Fitting an antibody Fv to a charged site on an Lrp/AsnC ligand binding domain

The chemical problem at this site is that acids and bases lie side by side, with only scattered hydrophobic surface between them. A binder has to replace the water around those charges with suitable partners while covering what nonpolar surface there is. The target is an Lrp/AsnC ligand binding domain-containing protein from Phyllobacteriaceae, possibly just one domain of it.

Target sequence: MKPVFVQLRCQPGKTYEVADALYKREIASELYSTSGDYDLLLKVYIEDGVDVGKFINDNVANIPGIVRSLTTLTFRAF

Starting Fv: VH: QVQLQQSGPELVRPGVSVKISCKGSGYDSKKSFTHWVKQSHAESLEWIGVILAARDYINYNQKFKDKATMTVDISSSTAYLELARLTSEDSAIYYCARKDPGPPMYRYWGQGTLVTVSS VL: DIVMTQTPKFLLVSAGDKVTITCKASQSVGSNLTWYQQKPGQSPKLLIYYSDIRAAGVPDRFTGSGYGTDFTFTISTVQAEDLAVYFCQQNVEGPRTFGGGTKVEIK

Computed backbone of the complex, before any changes:
């Protein structure tokens, strides 16, 4: 099982609300506030056979306060 | 391999409190959510709440917030459920279950702890 | 709270029969719907998660489908060992809630 990383840009003042929602959905393995073009970096484990796009749409992208997201798949841990 | 071992059955009088333990082994529990579930009879499962000790995260079902108290001892990988001022309605099997972050499933379940409240 | 309505409550079937159990959510849960099996005297066991994904080691006769509010669990050819209570659960928000269970007995 390999991690998927999601960077989230949040509406001004909504970052903590989005982070709280991610924890309440119990999907965040790790979650960090970040500098730069995105406000949050989410690490989530998605089991083989689960459609990643559907999972992100159902559990992440529908949270109020998210402006945009960037999903990064991983292939190998070193 | 992950295993959840719960404390043994409890037979108690009304008005007493009971504290149930759920000891985990096989993996680091810091990233796992511990859920508690009440089974009053064969066709009744009720979610009590969830705790993640590493982040001081705790969420109770409102039905149980005045009845149940969840805690975790990280050093022993043991979760606890305390039930206060027991009545006959609290007689049930209580399960701990663990969920890793991700898809909505309880991968690991304890064997259950029978609590019987008798007069 | 999301109410999970599970039907039927009871099925008496013969080995080899097809079993169909439905679970309806009072509001959309997307694909966040899980099916558990609980054999007599045992803890619940994960069968199907994320609506249609079989857990490791679960036989092919167990399938799930659905999205949003309407979900179906099927045992294509029931075996004697499938005698159990089956539960659906949503785990998307608020108090996590279970269906009322379906007791399956084999005659």
């Amino acid at each position: 099982m390999k991690p998927v990383f999601v960077q989230l840009r949040c509406q001004p003042g909504k970052t903590y609300e989005v982070a709280d929602a991610l924890y309440k959905r119990e999907i965040a393995s790790e979650l960090y506030s970040t500098s730069g073009d995105y406000d949050l970096l989410l690490k989530v484990y998605i089991e083989d056979g689960v459609d990643v796009g559907k999972f992100i749409n159902d559990n992440v992208a529908n949270i109020p306060g998210i402006v945009r997201s960037l999903t990064t798949l991983t292939f190998r841990a070193f | 391999q992950v295993q959840l071992q719960q404390s043994g059955p409890e037979l108690v009088r009304p008005g007493v409190s009971v504290k149930i333990s759920c000891k985990g082994s096989g993996y680091d529990s810091k990233k796992s959510f511990t859920h508690w579930v009440k089974q009053s009879h064969a066709e009744s499962l009720e979610w009590i709440g969830v705790i993640l000790a590493a982040r001081d995260y705790i969420n109770y079902n409102q039905k149980f917030k005045d009845k149940a108290t969840m805690t975790v001892d990280i050093s022993s990988s043991t979760a606890y459920l305390e039930l206060a001022r027991l009545t006959s309605e609290d007689s049930a099997i209580y399960y701990c279950a663990r969920k890793d972050p991700g898809p909505p499933m309880y991968r690991y379940w304890g064997q259950g702890t029978l609590v019987t409240v008798s007069s | 709270d999301i109410v999970m309505t599970q039907t039927p409550k009871f099925l008496l079937v013969s080995a080899g029969d097809k079993v169909t159990i439905t679970c309806k959510a009072s509001q959309s849960v997307g694909s966040n719907l899980t099916w558990y099996q609980q054999k007599p005297g045992q803890s619940p066991k994960l069968l199907i998660y994320y609506s249609d994904i079989r857990a490791a080691g679960v036989p092919d006769r167990f399938t799930g489908s659905g999205y949003g509010t309407d979900f179906t669990f099927t045992i294509s050819t029931v075996q004697a060992e499938d005698l159990a209570v089956y539960f659906c659960q949503q785990n998307v928000e608020g108090p996590r809630t279970f269906g009322g269970g379906t007791k399956v007995e084999i005659k």

All the complexes here are computed models, and the binding outcomes are predictions drawn from them, not measurements. Binder residues carry HC or LC, for heavy or light chain, and unprefixed residues belong to the target. Numbering is sequential along each chain, not by an antibody convention.

The site runs from helical Y23, K24 and R25 through a loop bearing E26, I27 and A28 to S29 on a strand. It also takes in loop residues Y45, E47, G49 and V50, a helix presenting K54, F55, D58 and N59, and N62 just beyond. At the start, HC F33, H35, K99 and G102 gather around E26 together with LC R96, while the light chain's first two CDRs face the K54 helix. Each mutant is built on, and compared with, the best design so far, the incumbent.

Once LC G30Y is introduced, the predicted interaction with the target strengthens. The glycine in CDR-L1 only grazes D58, whereas tyrosine lies against D58 and N62 and hydrogen bonds to N62. A broad ring with a polar tip probably suits this polar end of the helix, reaching surface that glycine cannot. This mutant becomes the incumbent.

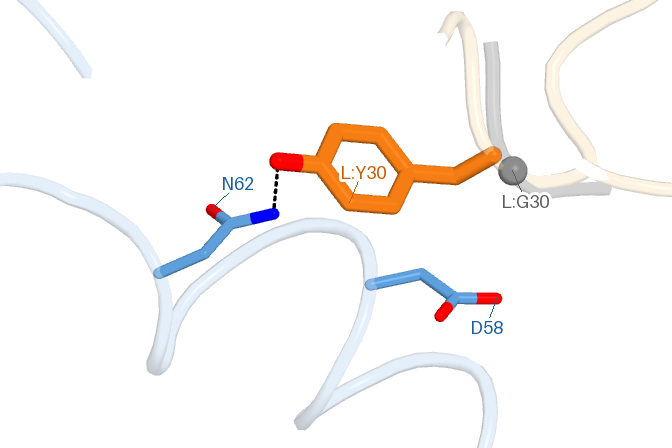
LC G30Y beside D58 and N62, with the old side chain in gray, the new one in orange and target residues in blue. These views use one predicted model apiece and draw its polar contacts as dashes; some don't hold up in repeat predictions, and the text doesn't count them.

The pair HC M105Y/LC I53N is predicted to rank level with the incumbent. In CDR-H3, tyrosine turns the methionine's glancing contact with E47 into packing and a hydrogen bond, and HC P103 shifts from F55 to E47. In CDR-L2, asparagine gives up the isoleucine's packing against V50 and only skims G49 and V50. A gain and a loss may be cancelling, and the pair is not kept.

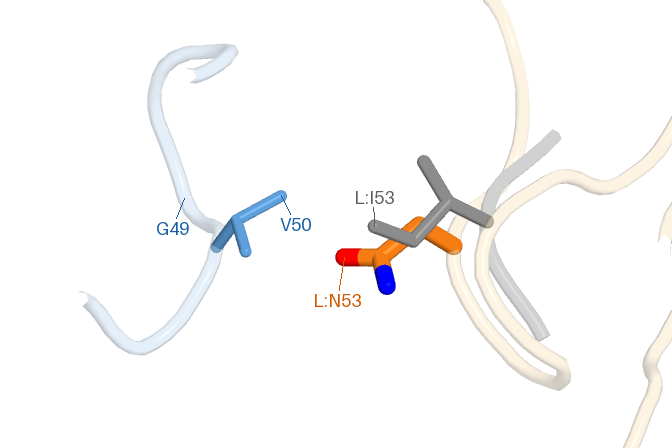
LC I53N with target residues G49 and V50.

Introducing HC D100S/LC N32K sharply decreases the predicted affinity. Beforehand, HC D100 in CDR-H3 just brushes E26, and LC N32 in CDR-L1 hydrogen bonds to N59. The mutant cannot be placed reliably on the target, so there are no new contacts to interpret, and neither substitution can be blamed alone.

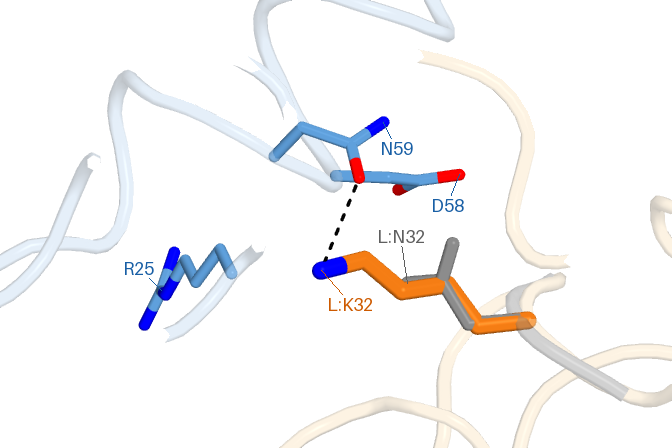
LC N32K with target residues R25, D58 and N59.

With LC N32S, the binder is expected to bind less tightly. Serine keeps only a faint contact with N59, and the hydrogen bond is gone. HC P103 also leaves F55, and LC Y50 loses its bond to D58. The asparagine amide appears to have the right reach for pairing with the target's amide, and the shorter hydroxyl falls short.

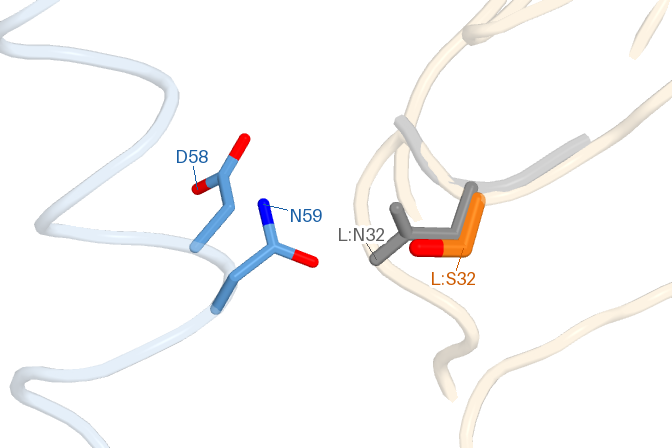
LC N32S with target residues D58 and N59.

Predicted binding after LC R96W is reduced. This CDR-L3 arginine makes a salt bridge with E26 and a hydrogen bond to the K24 backbone. Tryptophan replaces both with packing against E26, and although HC V50 now packs there too, the backbone bond from HC G102 to E26 disappears. Covering a carboxylate while removing a countercharge is probably a poor trade.

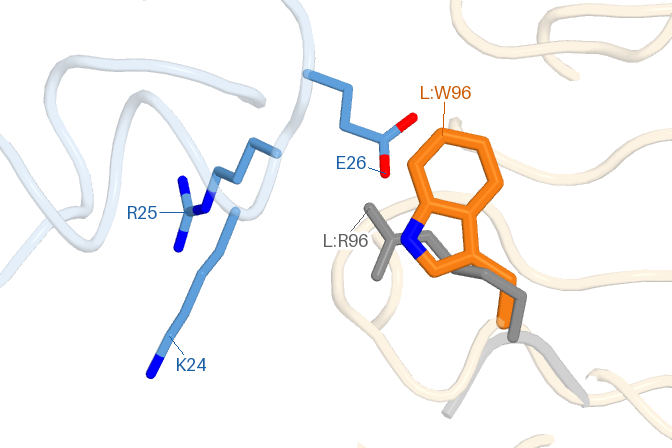
LC R96W with target residues K24, R25 and E26.

Once HC M105Y is introduced on its own, the modelled interaction strengthens. Tyrosine again packs against E47 and hydrogen bonds to it, offering the carboxylate a donor that methionine lacks. HC P103 again moves from F55 to E47, and the LC Y50 bond to D58 is lost, evidently at a tolerable price. The comparison suggests that LC I53N offset this benefit earlier, probably by giving up hydrophobic contact with V50. The incumbent now carries LC G30Y/HC M105Y.

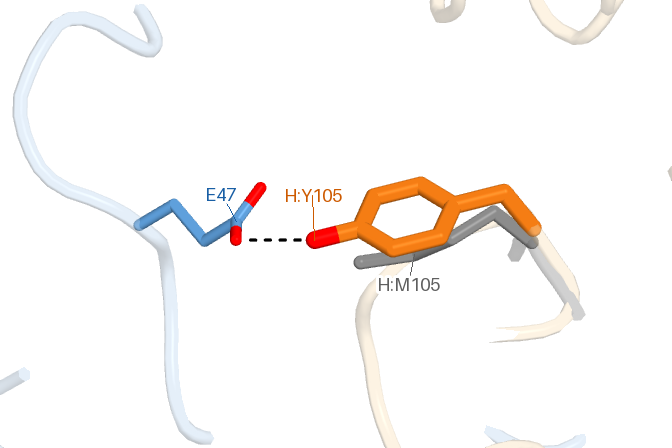
HC M105Y with target residue E47.

HC P101S is predicted to rank below the incumbent. Serine in CDR-H3 rests against S29 as proline does, but the neighbors suffer: HC K99 loses the salt bridge it makes with E26 in the incumbent, and HC G102 loses its backbone bond. LC Y50 gains bonds to D58 and the F55 backbone, while LC Y67 stops packing on D58. A small polar residue may seat this loop less well than a nonpolar one.

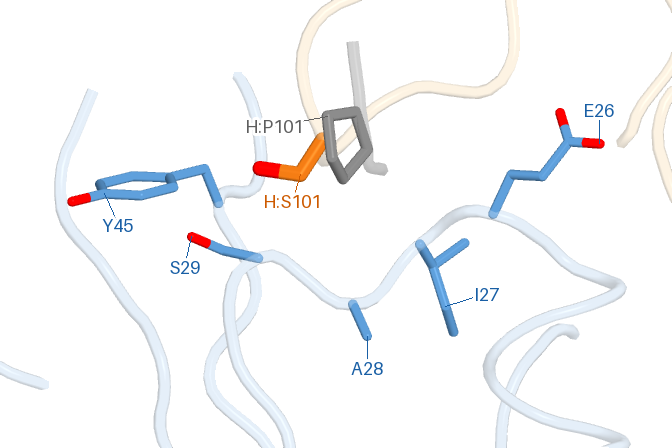
HC P101S with target residues E26, I27, A28, S29 and Y45.

Introducing HC H35N lowers the computed affinity. The CDR-H1 histidine hydrogen bonds to E26, which the shorter asparagine hardly reaches. The HC K99 salt bridge and the packing of LC Y67 on D58 also go, and a new bond from LC R96 to the R25 backbone does not make up for them. Being a donor seems insufficient without the right length.

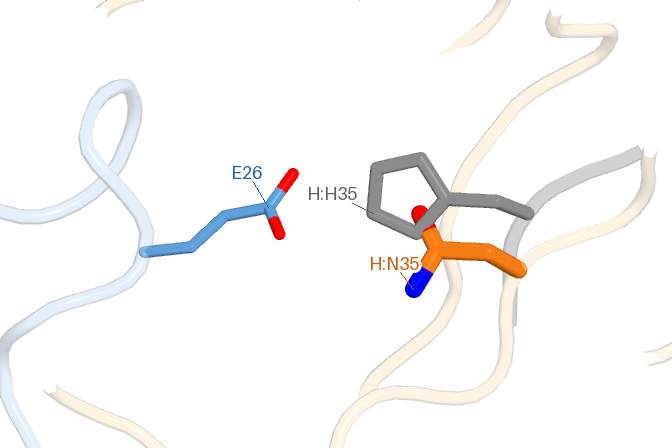
HC H35N with target residue E26.

With HC H35R, the binder is expected to bind much less tightly. Arginine does turn the histidine's hydrogen bond into a salt bridge with E26, but the HC K99 salt bridge and HC G102 backbone bond are lost. HC P101 moves from S29 to Y45, and HC V50 and HC L52 settle against E26 and Y23, respectively. I read this as a long cation crowding a glutamate that already has partners, where histidine fits without disturbing them.

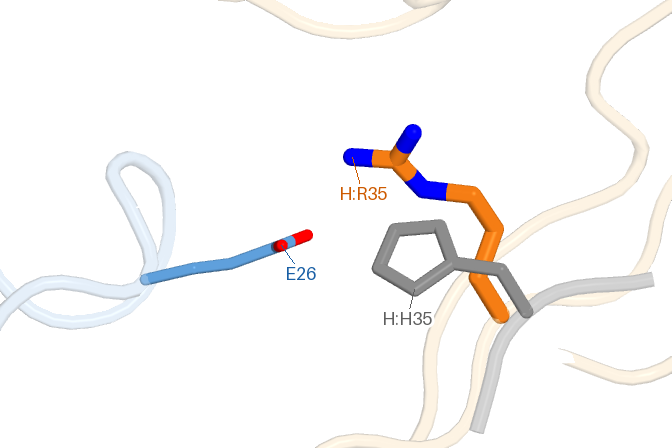
HC H35R with target residue E26.

Predicted binding after HC F33L is weaker. Leucine in CDR-H1 still packs against E26, and LC Y50 even gains hydrogen bonds to D58 and the F55 backbone. The contacts do not explain the decline, though the flat phenyl ring may simply fit the glutamate better than a branched chain.

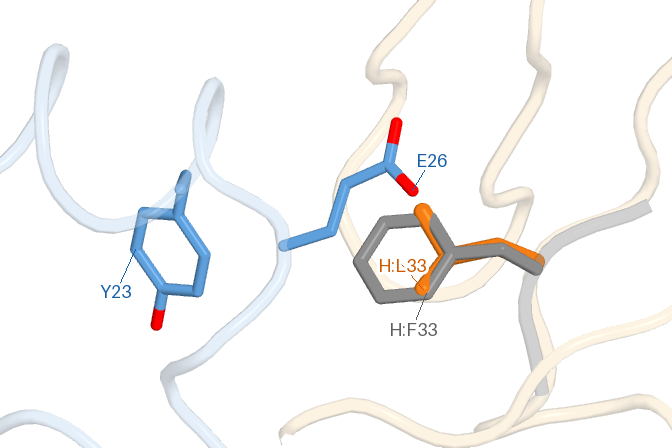
HC F33L with target residues Y23 and E26.

Once HC V50A is introduced, the predicted interaction stays much as it was. Both valine and alanine at this CDR-H2 position sit at the very edge of contact with E26, so trimming the side chain seems to remove little of value. The incumbent keeps its valine.

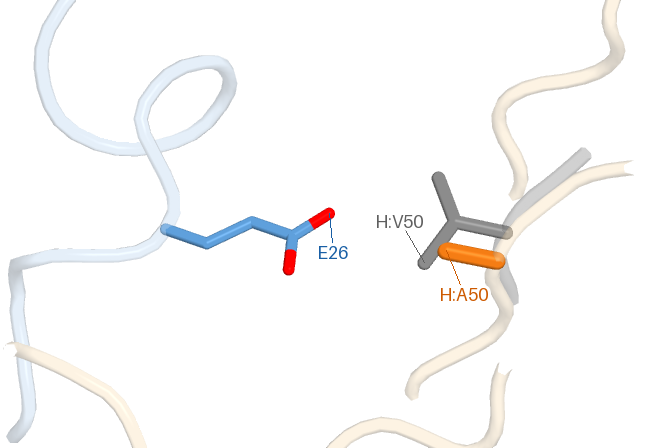
HC V50A with target residue E26.

LC S31K falls below the incumbent in predicted binding. This CDR-L1 serine, bonded to K54 at the start, hydrogen bonds to D58 in the incumbent. Lysine might seem a natural partner for that acid, but it makes no lasting target contact, perhaps because it is too long and K54 is nearby. LC Y30 exchanges packing on N62 for a hydrogen bond, and HC Y105 loses its packing on E47.

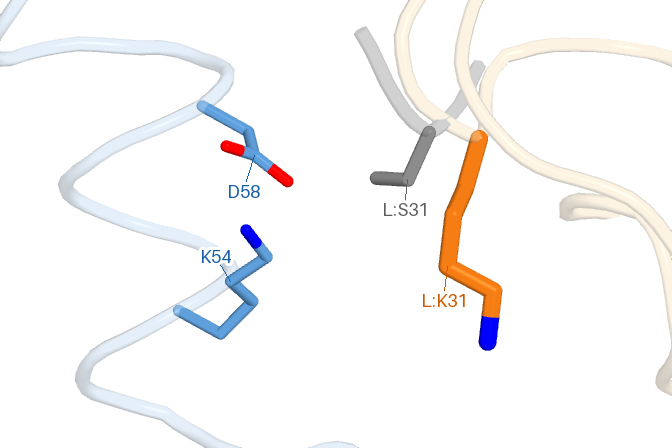
LC S31K with target residues K54 and D58.

Introducing LC S31A also decreases the predicted affinity. Alanine lacks the hydroxyl that bonds to D58 and only grazes K54 and D58. New hydrogen bonds from LC Y30 to N62 and from LC Y50 to D58 do not compensate. Taken with the lysine result, this suggests that the position needs a side chain that is both short and able to hydrogen bond.

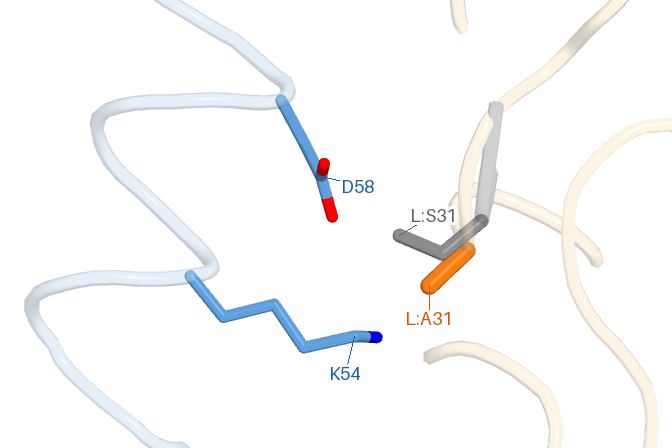
LC S31A with target residues K54 and D58.

With HC P101I/LC E93D, the binder is expected to bind more tightly. Where proline rests on S29, isoleucine packs against the nonpolar I27 and A28. In CDR-L3, aspartate preserves the glutamate's salt bridge to R25 with a shorter side chain. HC R55 in CDR-H2 meanwhile gives up packing on Y23 and bonds to the backbone of A28 and S29. Better hydrophobic fit is a plausible contributor, but neither substitution is tested alone, so the credit belongs to the pair. Both join the incumbent.

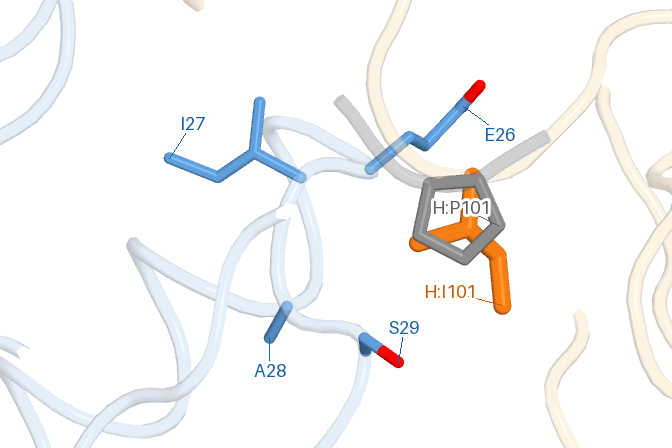
HC P101I with target residues E26, I27, A28 and S29.

Predicted binding after HC F33Y/LC N91S is greatly reduced. Tyrosine packs against E26 as phenylalanine does, and neither residue at LC 91 in CDR-L3 holds a contact with the target. The changes lie around them: HC R55 abandons the A28 and S29 backbone for Y23, HC I101 picks up Y45, and the HC K99 salt bridge breaks. This mutant alone cannot separate the two substitutions.

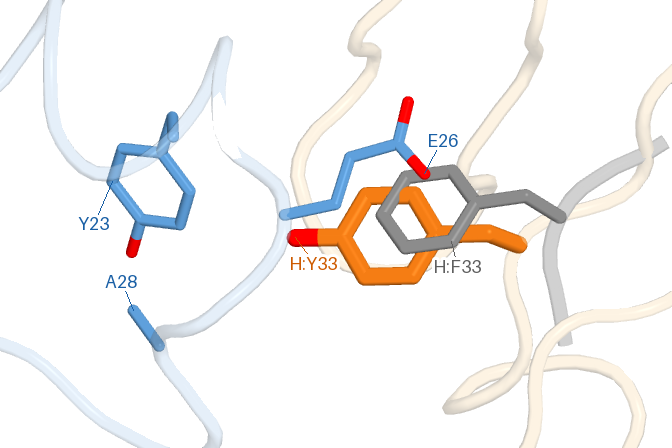
HC F33Y with target residues Y23, E26 and A28.

Once HC F33Y is introduced by itself, the modelled interaction again weakens sharply, so it is enough to produce a large loss without LC N91S. The ring still lies against E26, but HC R55 packs on Y23 and LC D93 loses its salt bridge to R25. The contacts leave the size of the penalty unclear. With leucine also disfavored, I suspect a space closely matched to phenylalanine, with no room or partner for a hydroxyl.

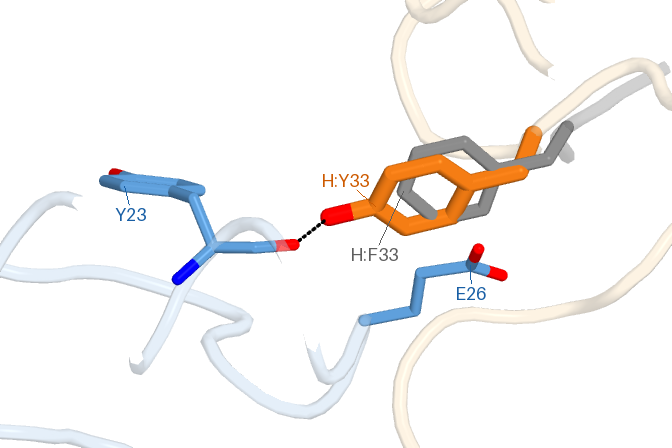
HC F33Y with target residues Y23 and E26.

LC V92Y is predicted to rank far below the incumbent. The CDR-L3 valine hydrogen bonds to R25 through its own backbone, while tyrosine packs against R25 and bonds to both R25 and N62. HC R55 and LC Y49 gain packing on Y23 and E47, respectively. However, the LC D93 salt bridge to R25 is lost, and LC S31 switches from D58 to K54. The bulky ring probably wins its contacts by displacing more valuable ones.

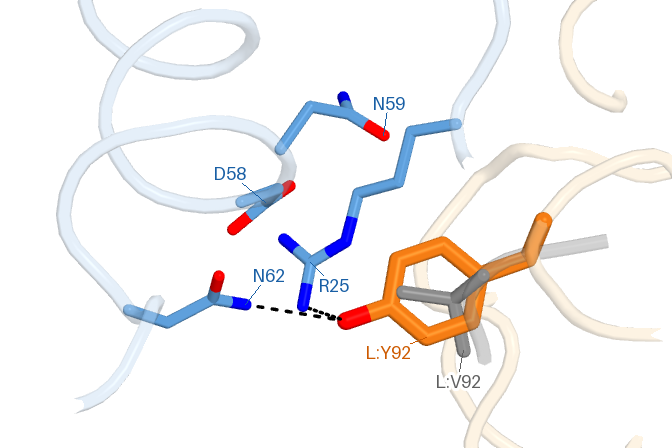
LC V92Y with target residues R25, D58, N59 and N62.

Introducing HC L52F leaves the predicted affinity essentially unchanged. Neither leucine nor phenylalanine at this CDR-H2 position keeps in touch with the target, so the larger ring apparently has nothing to add. The incumbent stands.

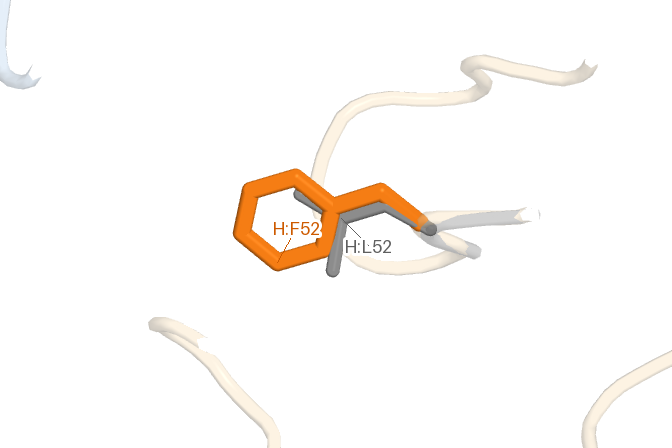
HC L52F, with no target residue close enough to be drawn.

The best design overall carries HC P101I/M105Y and LC G30Y/E93D. It is predicted to bind far better than the starting Fv, and its interface is modelled with confidence.

Final Fv: VH: QVQLQQSGPELVRPGVSVKISCKGSGYDSKKSFTHWVKQSHAESLEWIGVILAARDYINYNQKFKDKATMTVDISSSTAYLELARLTSEDSAIYYCARKDIGPPYYRYWGQGTLVTVSS VL: DIVMTQTPKFLLVSAGDKVTITCKASQSVYSNLTWYQQKPGQSPKLLIYYSDIRAAGVPDRFTGSGYGTDFTFTISTVQAEDLAVYFCQQNVDGPRTFGGGTKVEIK

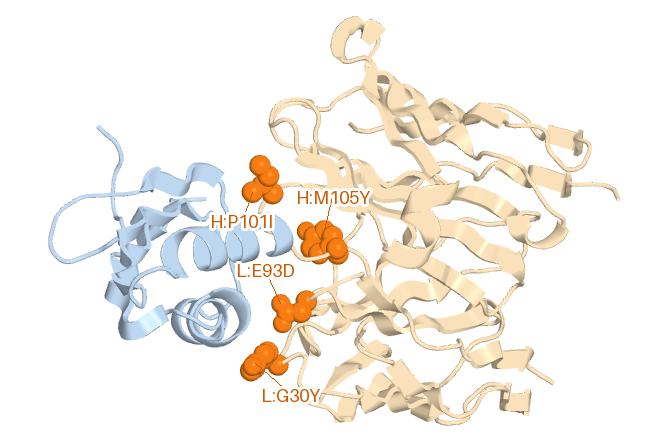
The final complex, with the target in pale blue, the binder in pale orange and side chains that differ from the start as orange spheres.

The predictions favor, above all, a precisely fitted enclosure for E26: phenylalanine at HC 33, histidine at HC 35, the cations HC K99 and LC R96, and the backbone of HC G102. Beside it, they favor a nonpolar residue at HC 101 for I27 and A28 and an acid at LC 93 for R25, with isoleucine and aspartate supported as a pair. LC 92 does better as a compact valine that leaves that salt bridge intact.

Elsewhere, the models favor tyrosine at HC 105 for E47 and at LC 30 for D58 and N62, in both cases replacing a residue that scarcely reaches the target. The K54 helix suits short polar partners, serine at LC 31 for D58 and asparagine at LC 32 for N59, while V50 appears to prefer a hydrophobic LC 53. HC 50 and HC 52 are indifferent to the substitutions tried. What the predictions warn against is removing a well-placed polar partner, altering the fit around E26, or adding a long cation or bulky ring whose new contacts come at the expense of its neighbors'.